Side-chain replacements in a nanobody designed against a bacterial cold-shock protein

Target, a bacterial cold-shock protein: MQEGIVKFFNEEKGFGFIVPENGHDDIFVHVSGLISTDIRERDKVTFQTQSGKKGMNAVNVQKINVI

Starting nanobody, numbered sequentially along the chain: DVQLVESGGGLVQAGGSLGLSCAASGTLFSLMGVGWYRQAPGKQREMVATSLDEDDTIYADSAKGRFTISRDNAKNTVYLQMNSLKPEDTAVYYCNYVFYTSSGKFVFYWGQGTQVTVSS

Folding the sequences together gives this model.
Amino acid sequence: MQEGIVKFFNEEKGFGFIVPENGHDDIFVHVSGLISTDIRERDKVTFQTQSGKKGMNAVNVQKINVI
Amino acid sequence: DVQLVESGGGLVQAGGSLGLSCAASGTLFSLMGVGWYRQAPGKQREMVATSLDEDDTIYADSAKGRFTISRDNAKNTVYLQMNSLKPEDTAVYYCNYVFYTSSGKFVFYWGQGTQVTVSS
Repeated sequence: MQEGIVKFFNEEKGFGFIVPENGHDDIFVHVSGLISTDIRERDKVTFQTQSGKKGMNAVNVQKINVI
Repeated sequence: DVQLVESGGGLVQAGGSLGLSCAASGTLFSLMGVGWYRQAPGKQREMVATSLDEDDTIYADSAKGRFTISRDNAKNTVYLQMNSLKPEDTAVYYCNYVFYTSSGKFVFYWGQGTQVTVSS
């Protein structure tokens, strides 16, 4: 379980990137990796990483509710 | 406009196998992704396997080497073959379809879930 900030999510192409809090490289996210279906730039999220054909993917992506 | 029918769940002994299926019907747009998720009591829903494309599949670490996702596009059905089952695989399993609509939006459909129980 990792935390990060959504760098962007392109709703027309169904992908985006997440900036991990640990300072590592940005992580690709495909629309099919989302649990929270309405992520936007600057949303704080939790996620896990898994290898796909084209490299690492963020999966189980969920928004962290901000009070 | 889209209905998902999950089947194949049940009770199985540890080390056993079980096959799940999820058939989609209704107004079917362009398929962008299809997968299986699970939720155990008191836990968050988690990805088990996701097919982003016919040759691009992602598995959770807990599923690698034991579970296989597959599709039958003629039947609009996705499958999850589960082998070497363990008690920790006990959960409600959900299928998920992601479509790209003609209006330029993604739509997400979830099945109602099928119980898988693995006894020791």

All structures and effects on binding are computational predictions, not measured results.

When L52F+F108Y was modeled, the complex was about as stable as with the starting nanobody, which remained the parent. In CDR2, F52 rested against target H30 as leucine had. In CDR3, Y108 kept its packing on target V31 and T37 and added a hydrogen bond to the V31 backbone, while binder F106 lost contact with target K13.

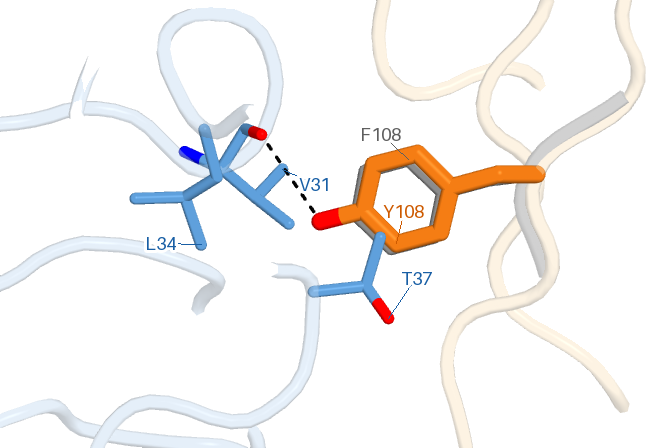
F108Y near target V31, L34 and T37, with the old side chain gray, the new one orange and target residues blue. Dashes in these pictures mark polar contacts in a single prediction; the text goes by what most predictions agree on, which may be fewer bonds.

Taken together, I58L+F106N appeared to favor predicted binding strongly and became the parent. In CDR3, F106 had lain across target E11 to G14 and V31. N106 kept the V31 contact and hydrogen-bonded to both the backbone and side chain of E11, suggesting that an amide suited this acidic loop. In CDR2, L58 retained target N57 but released Q50, which bonded to the backbones of binder Y59 and D61. Binder T50 gained packing on target S32, while binder D55 and D56 lost a salt bridge and a hydrogen bond to target K53. Neither replacement could be credited alone.

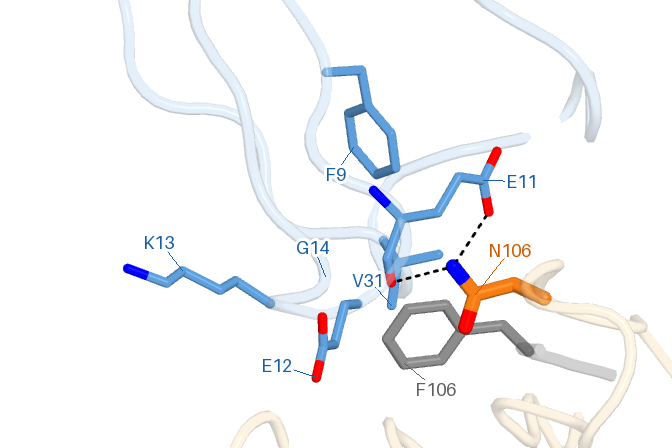
F106N beside target F9, E11 to G14 and V31.

In the L58R+Y59I variant, the predicted interaction was greatly weakened, and no reliable binding pose emerged. In the parent, these CDR2 residues met two target strands, L58 packing on N57 and the Y59 backbone bonding to Q50. A long, charged arginine may have fitted poorly, or the branched isoleucine may have shifted the backbone.

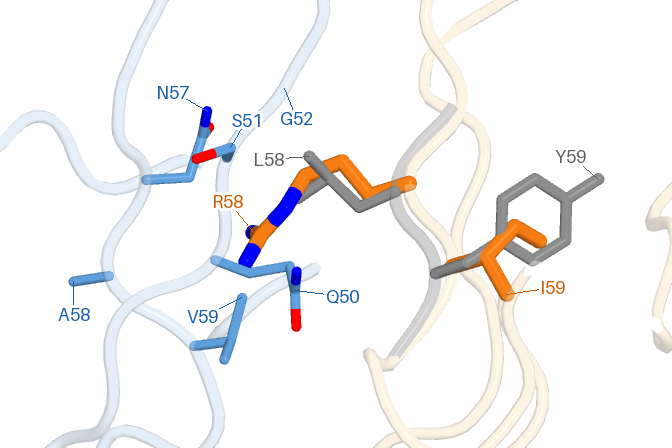
L58R+Y59I laid onto the parent's pose, near target Q50, N57 and V59.

When Y59F+G104F was modeled, the complex was essentially as stable as before, and the parent was kept. F59 and binder D61 no longer bonded to target Q50, but framework K64 did, perhaps compensating. In CDR3, F104 only grazed target E11, as glycine had.

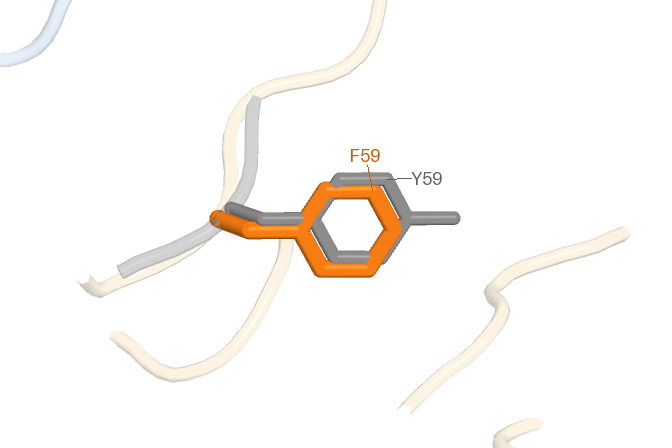
Y59F, with no target residue close enough to be drawn.

As a pair, G33T+Y59G appeared to disfavor predicted binding strongly, leaving the pose unresolved. G33 in CDR1 had only brushed target S32, but may have had little room for a side chain. Glycine at 59 removed the ring and could have loosened the backbone that bonded to target Q50.

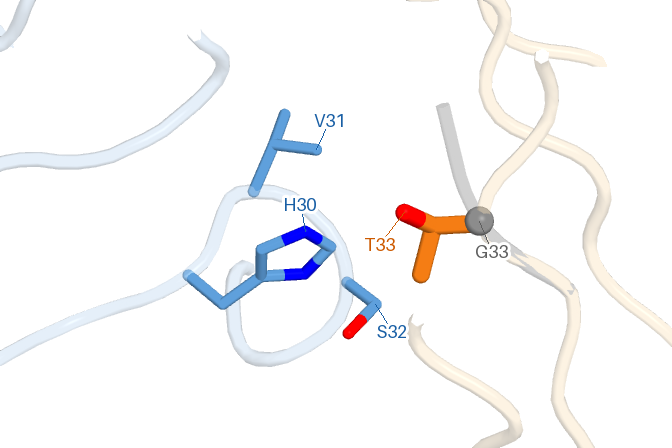
G33T laid onto the parent's pose, beside target H30, V31 and S32.

In the M32D+G33N variant, the predicted interaction was much weaker, with no dependable pose. Both CDR1 residues had made only glancing contacts, M32 with target E11 to G14, H30 and V31, and G33 with target S32. Aspartate may have been repelled by the two glutamates, and asparagine again added bulk at 33.

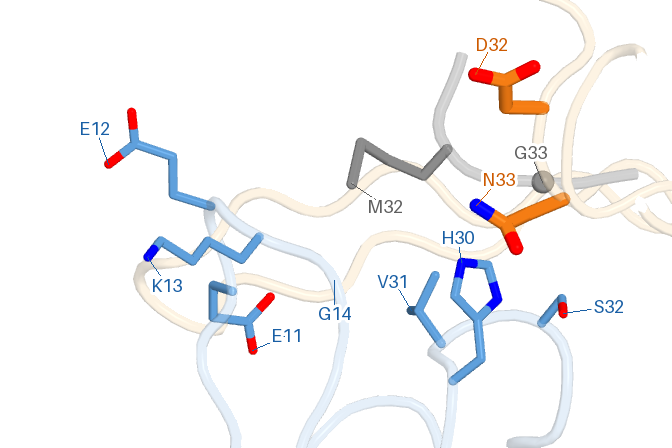
M32D+G33N laid onto the parent's pose, near target E11 to G14 and H30 to S32.

When D55L+L58F was modeled, the complex was severely destabilized and its arrangement became uncertain. In CDR2, the D55 backbone had bonded to target K53, and L58 had packed on target N57. The variant removed a negative charge near a lysine and introduced a rigid ring at 58, either of which could have been costly.

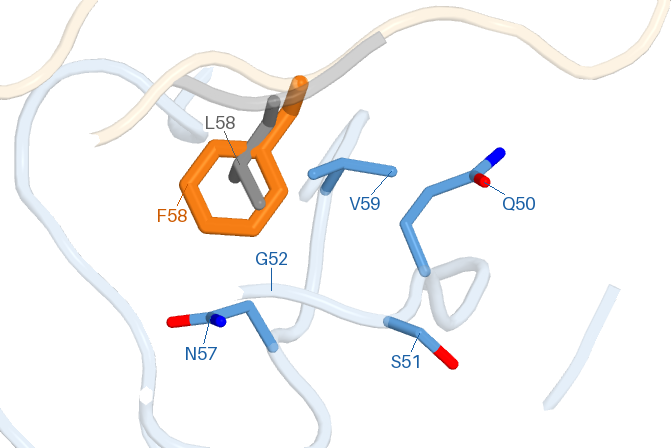
L58F near target Q50, N57 and V59.

In combination, L58R+Y100I appeared highly unfavorable for predicted binding and gave no credible pose. The parent's L58 had contacted target N57, and Y100 in CDR3 had lain against target E11 and E12. A second setback with arginine cast suspicion on position 58, although loss of the tyrosine ring may also have mattered.

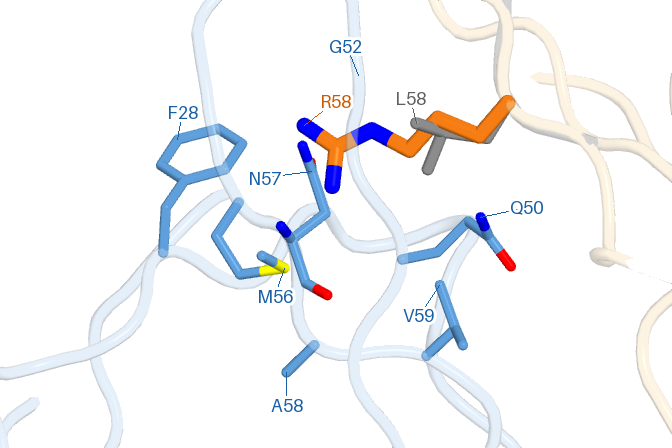
L58R laid onto the parent's pose, near target F28, Q50, N57 and V59.

In the D53S+D56E variant, the predicted interaction was strengthened, and this design became the parent. Both replacements lay in CDR2. D56 had only skimmed target K53 and K54, whereas E56 packed on K54 and formed a salt bridge with it, plausibly because glutamate reaches one carbon farther. Binder L58 also gained contact with target Q50. Position 53 made no steady contact before or after, though an indirect contribution remained possible.

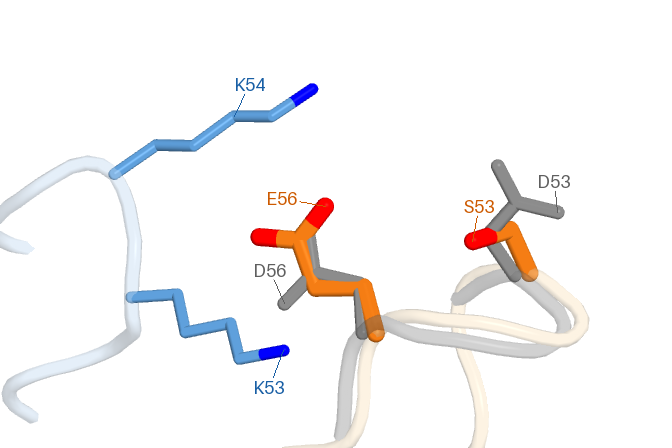
D53S+D56E with target K53 and K54.

When T50P+L58Q was modeled, the complex was greatly destabilized, and no pose could be trusted. In CDR2, T50 had packed on target S32, and L58 on target Q50 and N57. Proline removes a backbone hydrogen-bond donor and may have distorted the binder, while glutamine made position 58 polar.

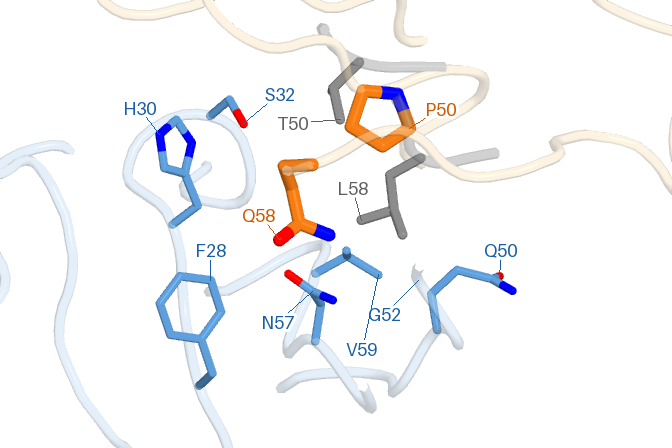
T50P+L58Q laid onto the parent's pose, near target S32, Q50 and N57.

Taken together, L58S+F108E appeared to disfavor predicted binding sharply, with no well-defined pose. Serine was probably too short to reproduce leucine's packing on target Q50 and N57. Glutamate put a negative charge where F108 had covered target V31, L34 and T37, an uncharged patch offering it no obvious partner.

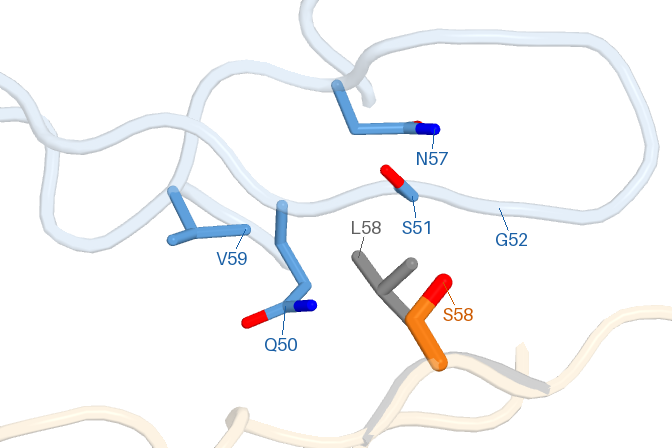
L58S laid onto the parent's pose, near target Q50, N57 and V59.

In the L58Q+G104H variant, the predicted interaction was greatly weakened. Q58 still packed on target N57 but no longer on Q50. Binder Y59 lost its bond to target Q50, and binder E56 its packing and salt bridge with target K54. H104 remained marginal to target E11, so glutamine unsettling CDR2 was the likelier explanation.

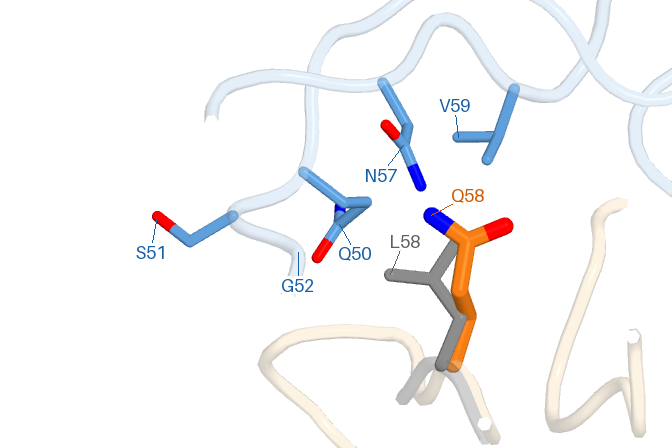
L58Q near target Q50, N57 and V59.

When L52Q+V98Y was modeled, the complex was strongly destabilized and lacked a reliable pose. L52 had rested on target H30, and V98 in CDR3 on target V31. Making the first contact polar or crowding the second with a large ring could each have disrupted the fit.

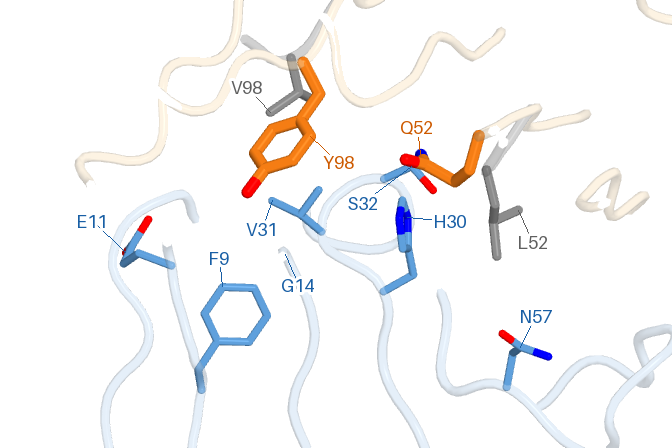
L52Q+V98Y laid onto the parent's pose, near target H30, V31 and S32.

As a pair, L52I+V98R appeared to disfavor predicted binding. I52 kept the packing on target H30 and added a backbone hydrogen bond to it. R98 packed on target V31 and S32 and bonded to the V31 and L34 backbones. However, binder E56 moved from target K54 to K53, giving up its salt bridge, and binder L58 left target Q50. These losses may have outweighed the new bonds.

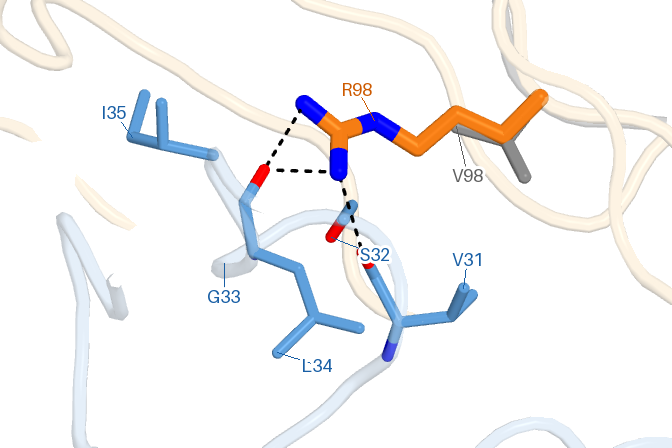
V98R beside target V31 to I35.

In the T50S+Y100N variant, the predicted interaction was weakened. S50 exchanged packing on target S32 for a hydrogen bond, and N100 exchanged packing on target E11 and E12 for a bond to the E11 backbone. Binder N106 lost one bond to E11, and both the E56 salt bridge and L58's contact with target Q50 disappeared. Smaller polar side chains seemed poor substitutes for the original packing.

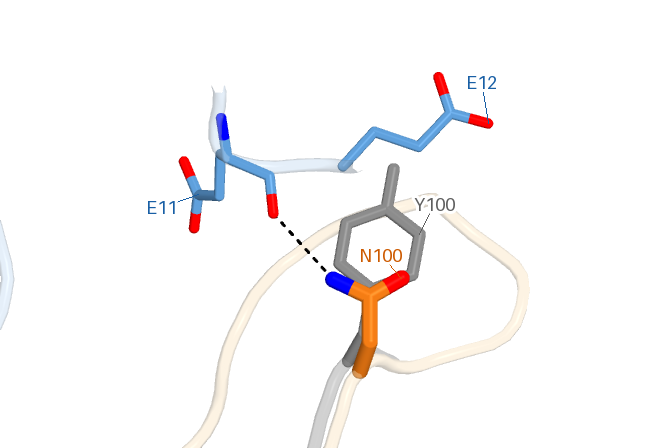
Y100N with target E11 and E12.

When L52N+Y100D was modeled, the complex was markedly destabilized. N52 hardly reached target H30, and D100 hardly reached target E12. Binder N106 lost two bonds to target E11, although binder M32 gained packing on target V31. Both replacements shrank contacting side chains, and aspartate probably added repulsion from the acidic loop.

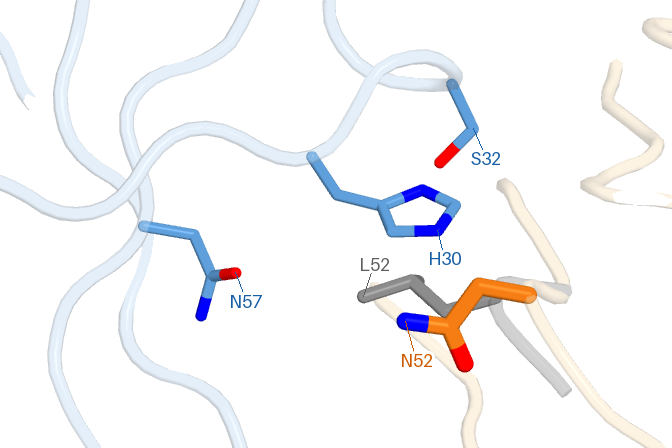
L52N near target H30, S32 and N57.

In combination, L52I+Y100R appeared unfavorable for predicted binding. I52 still packed on target H30. R100 packed on target E12 and bonded to its backbone, but lost tyrosine's contact with E11 and formed no salt bridge. Binder E56 again traded its salt bridge for contacts with target K53, and binder L58 left target Q50. Both L52I variants showed this shift, hinting that branching near the backbone disturbed CDR2.

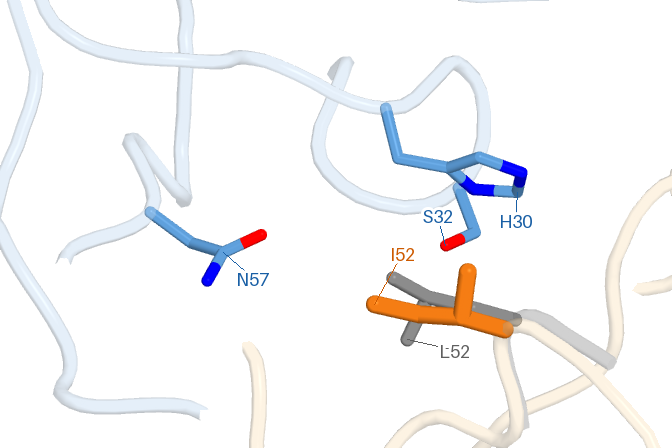
L52I near target H30, S32 and N57.

In the S30R+F108R variant, the predicted interaction was strengthened, and this design became the parent. In CDR1, S30 had made no steady contact, whereas R30 hydrogen-bonded to the backbone of target E12. F108 had packed on target V31, L34 and T37; R108 kept the L34 contact and bonded to the backbones of V31, L34 and S36. Arginine's multiple donors plausibly suited the carbonyls in and just past the target's short helix, though the two replacements were not separated.

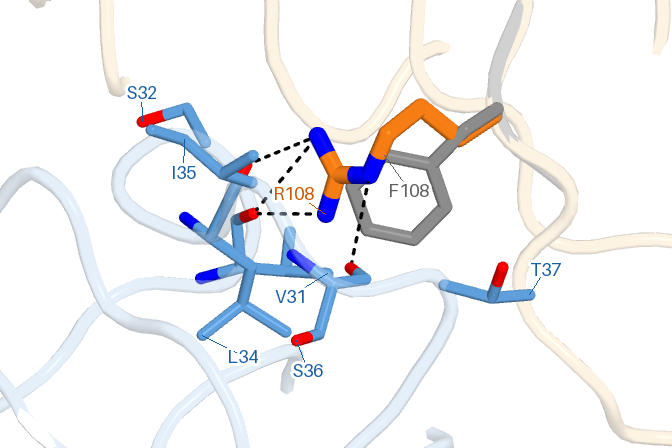
F108R beside target V31, S32 and L34 to T37.

The best design overall carried S30R+D53S+D56E+I58L+F106N+F108R. It had a confidently modeled interface and was predicted to bind far better than the starting nanobody.

Final sequence: DVQLVESGGGLVQAGGSLGLSCAASGTLFRLMGVGWYRQAPGKQREMVATSLSEDETLYADSAKGRFTISRDNAKNTVYLQMNSLKPEDTAVYYCNYVFYTSSGKNVRYWGQGTQVTVSS

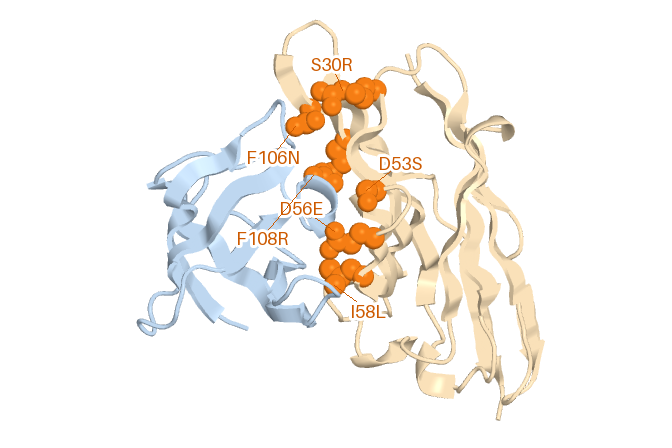
The final complex, with the target pale blue, the binder pale orange and side chains that differ from the start as orange spheres.

The predictions favored a binder that combined close packing with well-placed polar groups, although paired replacements left each position's role an inference. At the target's E11 and E12 loop, they favored an amide at binder position 106, tyrosine at 100 and arginine at 30. Around target H30 to S36, they favored leucine or phenylalanine at 52, a compact valine at 98, threonine at 50 and arginine at 108 to reach the backbone. Near target Q50 and N57, they favored leucine at 58 and an aromatic residue at 59, with glutamate at 56 reaching target K54. In the framework, Y37 held target S32 and I35, M47 held Q50, V59 and N60, and D61 bonded to Q50, though none was varied.

The predictions disfavored variants that replaced L58 or Y100, enlarged G33 or V98, made 52 polar, put proline at 50, or placed acids at 32, 100 or 108. Extra hydrogen bonds did not improve predicted binding when they came with the loss of the K54 salt bridge and neighboring CDR2 packing.